The starting design is an 89-residue helical minibinder that lays helices 1 and 4 against a tail fiber protein, on a surface made mostly of loops and strands. All structures and binding effects described here are computed predictions, not experimental measurements.

Target sequence: MSEKIAVVYIGPKPVKKDTLTGSRTLFPRLEPVHVDSALAWQLLAFPEVWVRHEELDGVLKKQQQDEQLRQAQQEQERALAAREEAESSFVVPVNGENVDLSKLTSARLATLCEAEELNIHKDPKETADAFRIRVREAFRRRVAETEQHGGTD

Starting design: SSSSSISVESAIDAADDLKESIGGPEIFELFQSALKNKTFTLEMAEFYKENFKKIEKNAKSADDKEDIINLIKFLEQILSNPELLKLLQ

This is the structural model for those sequences.
């Protein structure tokens, strides 16, 4: 007669069948089940699925702490990516409508600048991409000035 | 002591778990059918081992990893022991 050990299933299913040892024992989630020590050692070789009952509270606290840290890191990474995407975007508001400057030729950009009374002209040595960036920054500056002044009058 | 052998019943149970948790369960159903009907060949053992290794790489749950590792161990037993393969034919 081998001694019994209390083993707990900690995975996501409501009930886990022992697929490892041949016992086919059913383990309700987070509930201790007493099994022969020989079977227990086989299950406990997978500590992300099976834990000893006395270890359960510590494992659950650790998992909660790790998940909270992971979520905080993901939020920080997402916020940084969103800021970089916003800084690199060529979409600007023109008269309440979004215009994607990356889809305009240099000739169309110059026409837009003239129509919006921006005093910006492409230099002969300037690339189309450099000109597009200058135009974007001019529109961004205009938007910032409008929002800062609250659109007075 | 050799305590790590995987039975046919345990392999069927592991495949059942994976059918419930993984979308596209057909590969596990075909695997189980071959075991139950005793139509298992050496080529099938190699095929399922390679596919189950791919599934293991993409598994998100420790549960699924445990079950798929058990299936891979079962197949490695079959591949290393012709006497076991005979029992499945």
């Amino acid at each position: 007669m081998s001694e019994k050990i209390a083993v707990v299933y900690i995975g996501p299913k409501p009930v886990k069948k022992d697929t490892l040892t041949g016992s086919r024992t059913l383990f309700p989630r987070l509930e201790p089940v007493h099994v022969d020590s020989a079977l227990a050692w086989q299950l406990l070789a997978f500590p992300e699925v099976w834990v000893r009952h006395e270890e359960l509270d510590g494992v659950l606290k650790k998992q909660q702490q790790d998940e909270q840290l992971r979520q905080a890191q993901q939020e920080q990474e997402r916020a940084l990516a969103a800021r970089e995407e916003a800084e690199s975007s060529f979409v600007v508001p023109v008269n309440g409508e979004n215009v994607d400057l990356s889809k305009l030729t240099s000739a169309r950009l110059a026409t837009l600048c003239e129509a919006e009374e921006l005093n910006i002209h492409k230099d002969p040595k300037e690339t189309a991409d450099a000109f597009r960036i200058r135009v974007r920054e001019a529109f961004r500056r205009r938007v910032a000035e409008t929002e800062q002044h609250g659109g007075t009058d | 002591s050799s305590s790590s052998s995987i039975s046919v019943e345990s392999a069927i149970d592991a495949a059942d778990d994976l059918k419930e948790s993984i979308g596209g369960p057909e590969i596990f159903e075909l695997f189980q059918s071959a075991l139950k009907n005793k139509t298992f060949t050496l080529e099938m053992a190699e095929f399922y081992k390679e596919n189950f290794k791919k599934i293991e790489k993409n598994a998100k749950s420790a549960d699924d990893k445990e079950d798929i590792i058990n299936l891979i161990k079962f197949l490695e037993q079959i591949l290393s022991n012709p006497e076991l393969l005979k029992l499945l034919q």

On helix 1, the binder's S10 hydrogen-bonds to the backbone of target G22, while D13 forms salt bridges with target K17 and R24, and D17 with target K13 and K16. On helix 4, D63 hydrogen-bonds to target Y9, and E66 and D67 both pair with target K16. E66 also lies against target F46, V49 and W50, flanked by A62 on target E48 and I69 on target F46. Each mutant alters the binder and is compared with the working design, the best one so far.

Predicted engagement of the target wanes with S10H/A14Q, and the starting design is retained. The model cannot place this mutant reliably. Both changes enlarge small side chains facing the target's T19–G22 loop, so crowding is plausible, as is loss of the serine's hydrogen bond.

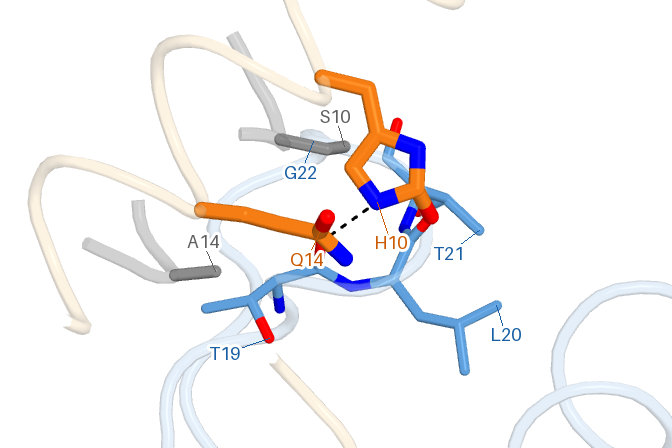
Binder changes S10H/A14Q beside target T19, L20, T21 and G22, with old side chains in gray, new ones in orange and target residues in blue. In every panel, a dashed line is a polar contact in that particular model; the text follows the consensus of the predictions, so the two can differ.

I6V/D13L/E66D yields a binder expected to grip the target far less firmly, with no dependable docked position, and it is set aside. I6 only grazed target L20, but leucine at 13 cannot form salt bridges, and the shorter aspartate at 66 may fall short of target K16 and W50. Their separate costs are unknown.

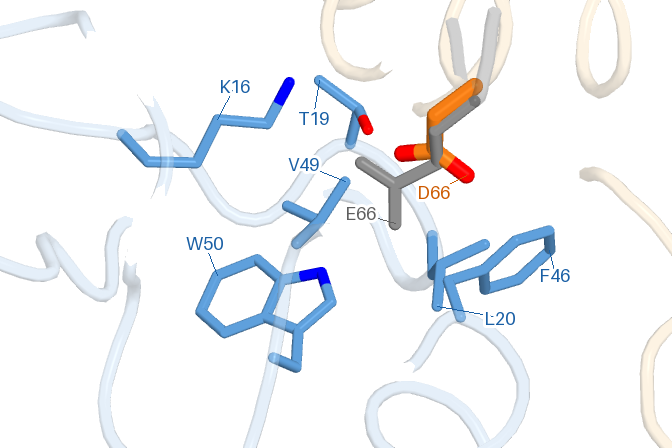
Binder change E66D with target K16, T19, L20, F46, V49 and W50.

With S21N/A62P/D63G in place, predicted binding is far worse, and the mutant is dropped. No convincing complex emerges. S21 hardly reached target K13, whereas D63 sat against target Y9 and P12. Glycine removes that side chain, and both glycine and proline can unsettle a helix, so several causes are possible.

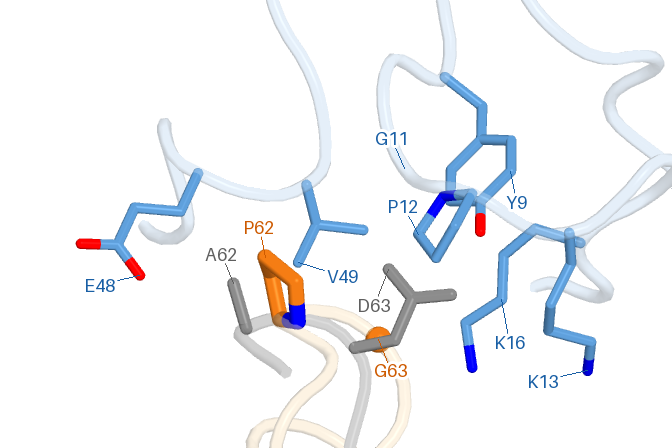
Binder changes D63G and A62P near target Y9, P12, K13, K16, E48 and V49.

For A62H, the prediction is about the same binding, so alanine stays. Histidine leans on target E48 as alanine did, although binder E66 loses touch with target V49. The ring seems to fit without adding anything useful.

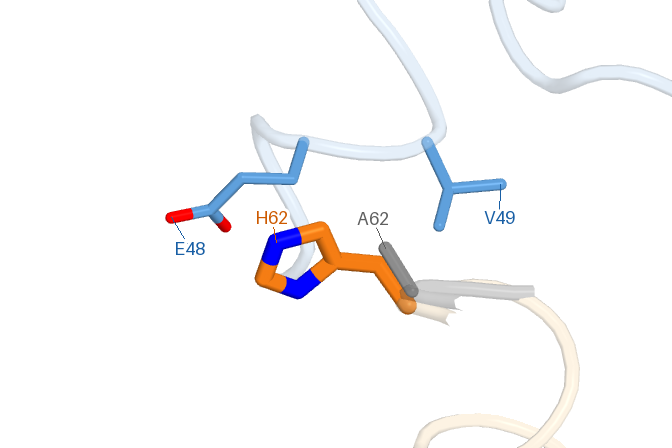
Binder change A62H beside target E48 and V49.

The computed verdict on D17S is neutral, and it is not adopted. Salt bridges to target K13 and K16 give way to a hydrogen bond with K13. This aspartate's charge appears dispensable, perhaps because other binder acids still attend to K16.

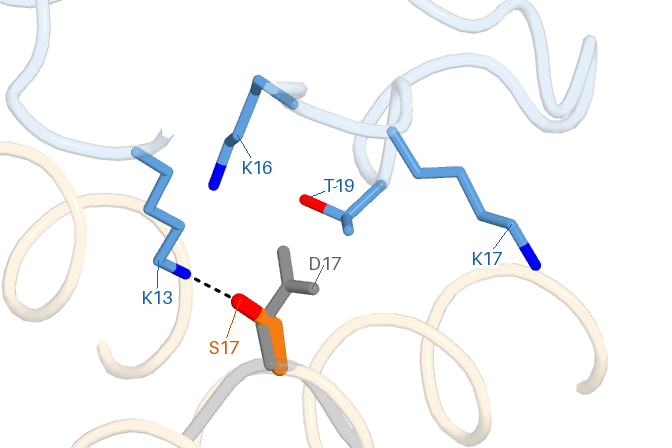
Binder change D17S with target K13, K16, K17 and T19.

Modelled engagement intensifies with N70S, which becomes the working design. Asparagine only brushed target T19, L20 and F46, while serine settles against L20. On helix 1, binder E9 now meets target R24, and A14 meets target T19. A shorter side chain making more contact suggests that it lets the binder seat more closely.

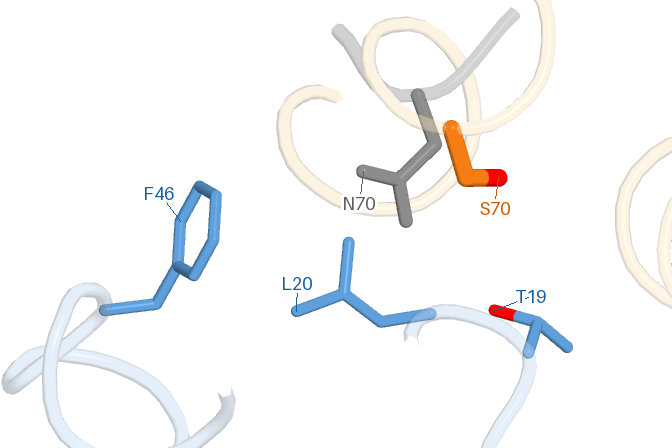
Binder change N70S near target T19, L20 and F46.

D63G alone yields a binder predicted to hold the target far less firmly than the N70S design, so aspartate stays. The hydrogen bond and packing with target Y9 depended on that side chain, and without it the model finds no trustworthy arrangement. Added helix flexibility may contribute too. This change could by itself account for the earlier S21N/A62P/D63G result.

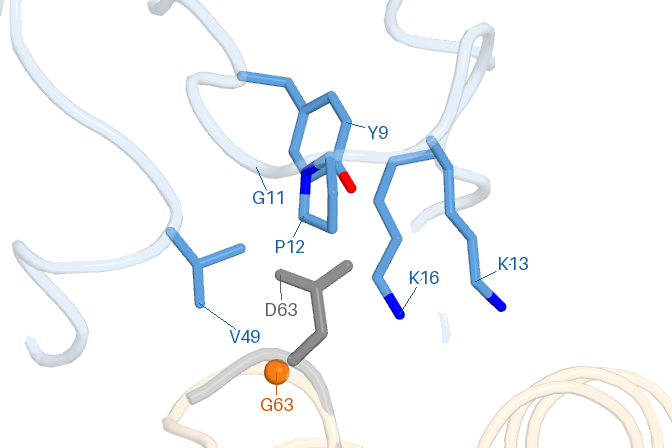
Binder change D63G with target Y9, G11, P12, K13, K16 and V49.

With D13E/A14L, the target is expected to be engaged less well, and neither change is kept. Glutamate preserves the salt bridges to target K17 and R24, and leucine still touches target T19. Elsewhere the effects are mixed: binder S10 and D63 gain contacts, while E9 loses target R24 and D17 loses target K16. The larger side chains may displace helix 1, but the contacts give no clear explanation.

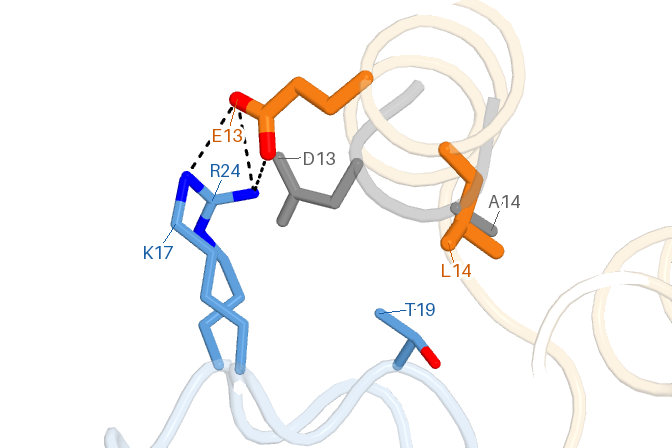
Binder changes D13E/A14L beside target K17, T19 and R24.

E9I/E66F is predicted to bind far better and takes over as the working design. Isoleucine lies against target R24, as glutamate did. Phenylalanine gives up the salt bridge to target K16 and the hydrogen bond to target W50, and instead nestles among target K16, L20, L43, F46 and W50. Binder D63 takes up a salt bridge with K16 as D17 loses its own, and S70 gains a hydrogen bond to target T19.

An aromatic ring suits this largely hydrophobic pocket, where a carboxylate is costly to bury. That makes F66 the likelier source of the gain, though neither change is tested alone.

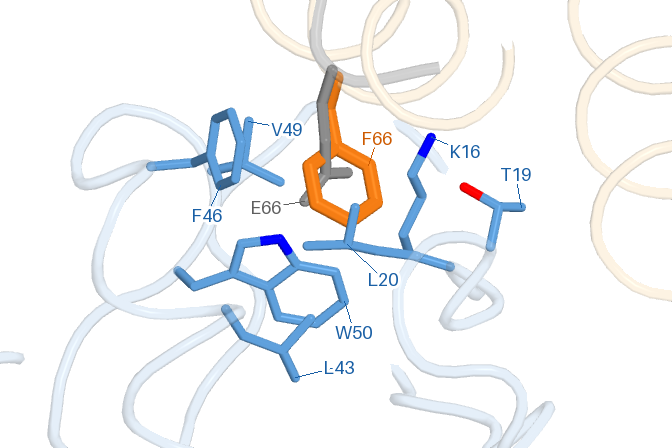
Binder change E66F among target K16, T19, L20, L43, F46, V49 and W50.

A62I comes out as a predicted loss and is discarded. Isoleucine reaches target V49 as well as E48, and binder S10 shifts from target T19 to L20 and G22. Meanwhile, binder A14 loses target T19, and D63 loses its salt bridge to target K16. Since histidine was tolerated, the trouble may be branching close to the backbone more than size.

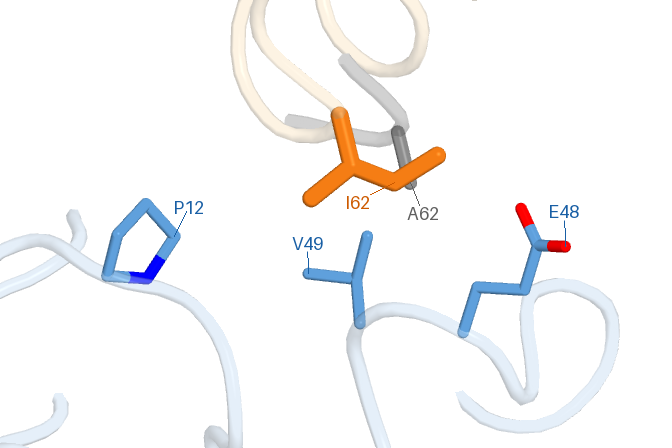
Binder change A62I near target P12, E48 and V49.

Computed engagement falls sharply with A62L/F66L/S70T, leaving the working design as it is. The binder's placement becomes uncertain. Leucine may fill the pocket less fully than F66, and threonine adds a methyl group where S70 fits against target T19 and L20. Leucine at 62 could also interfere, and the effects cannot be separated.

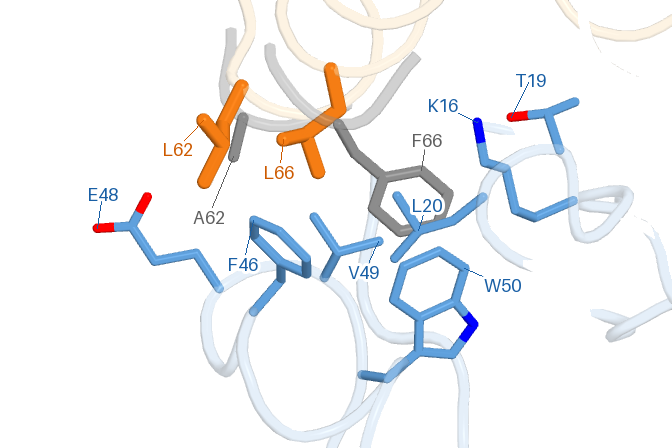
Binder changes F66L and A62L with target K16, T19, L20, F46, E48, V49 and W50.

A62P/L88I yields a binder expected to grip just as firmly, and it is not carried forward. Proline keeps the contact with target E48, and neither residue at 88 makes lasting contact with the target. Proline is probably tolerated because position 62 lies near the start of helix 4, where it disturbs little backbone hydrogen bonding.

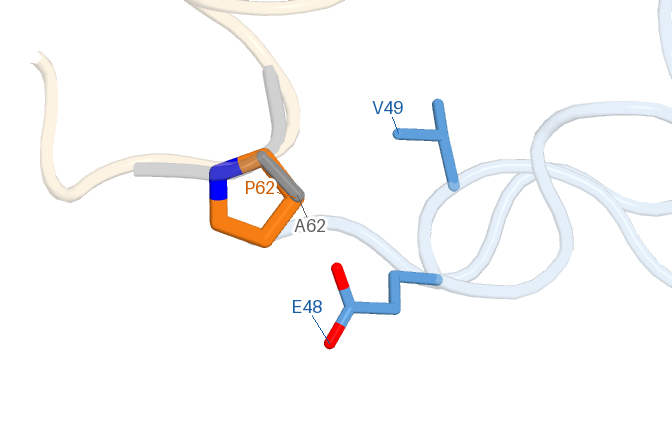
Binder change A62P beside target E48 and V49.

With S5E/I6R/S10G in place, modelled binding improves, and this becomes the working design. Position 5 stays clear of the target, but arginine at 6 reaches target G22, whereas isoleucine had no sustained contact. Glycine only skims target T19 and G22, where serine had pressed on T19, and binder S70 gains a hydrogen bond to the backbone of target L20. Less bulk at 10 may let the loop approach while the arginine extends the interface, but the credit belongs to the set.

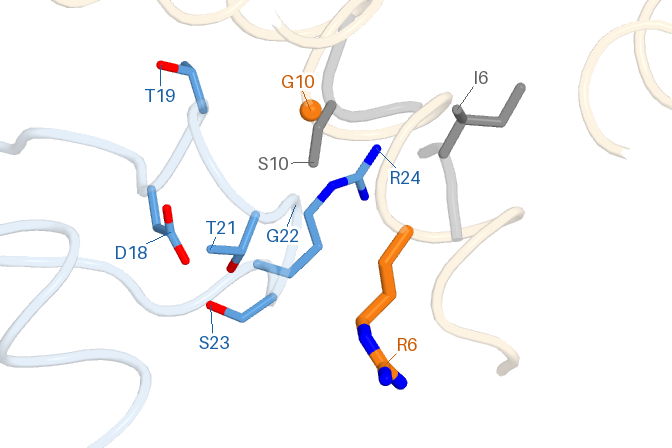
Binder changes S10G and I6R along target D18, T19, T21, G22, S23 and R24.

I22L/I27A/S80A should bind about the same, according to the model, and is not taken up. These positions, in a binder loop, helix 2 and helix 4, have no persistent target contact before or after. Binder D13 loses its salt bridge to target R24 without evident cost.

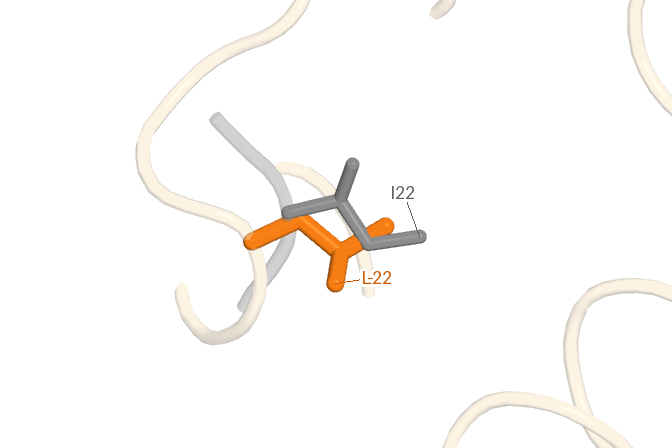
Binder change I22L, with no target residue close enough to be drawn.

The predicted result for L88I alone is neutral, so leucine remains. This conservative swap in helix 5 stays off the interface, as it did alongside A62P.

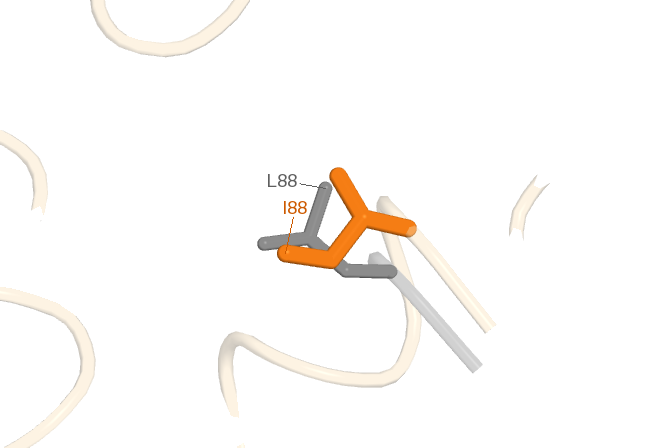
Binder change L88I, with no target residue near enough to show.

The best design overall carries S5E/I6R/E9I/S10G/E66F/N70S. It is predicted to bind far better than the start, with a confidently modelled interface.

Final design: SSSSERSVIGAIDAADDLKESIGGPEIFELFQSALKNKTFTLEMAEFYKENFKKIEKNAKSADDKFDIISLIKFLEQILSNPELLKLLQ

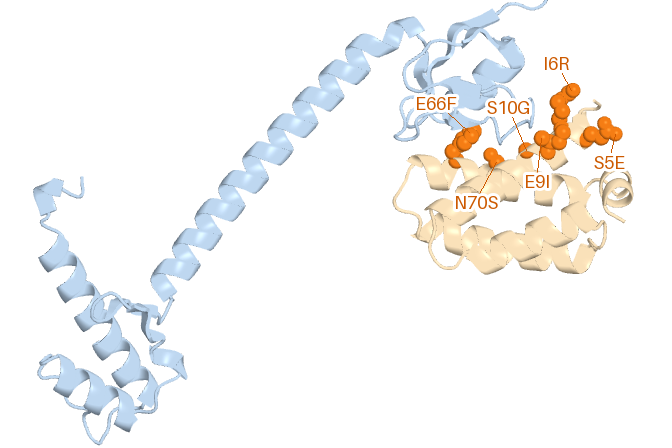
The whole final complex, with the target in pale blue, the binder in pale orange and side chains that differ from the start as orange spheres.

For this target, the predictions favor an interface centered on helix 4. Binder position 66 appears to want an aromatic ring in the pocket of target L20, L43, F46 and W50, with I69 alongside on F46. Position 63 favors its aspartate, which meets target Y9 and, together with binder D67, pairs with target K13 and K16. Position 70 favors a small serine that hydrogen-bonds to target T19 and L20.

On helix 1, the favored combination has small residues at 10 and 14 facing the target's T19–G22 loop, R6 and I9 reaching target G22 and R24, and aspartate at 13 near target K17 and R24. The charge at binder position 17 seems optional, and the changes tried away from the interface offer no predicted benefit on their own. The predictions argue against glycine at 63 and isoleucine at 62 and, less conclusively because these came in combinations, against bulk at 10, 14 or 70 and aspartate or leucine at 66.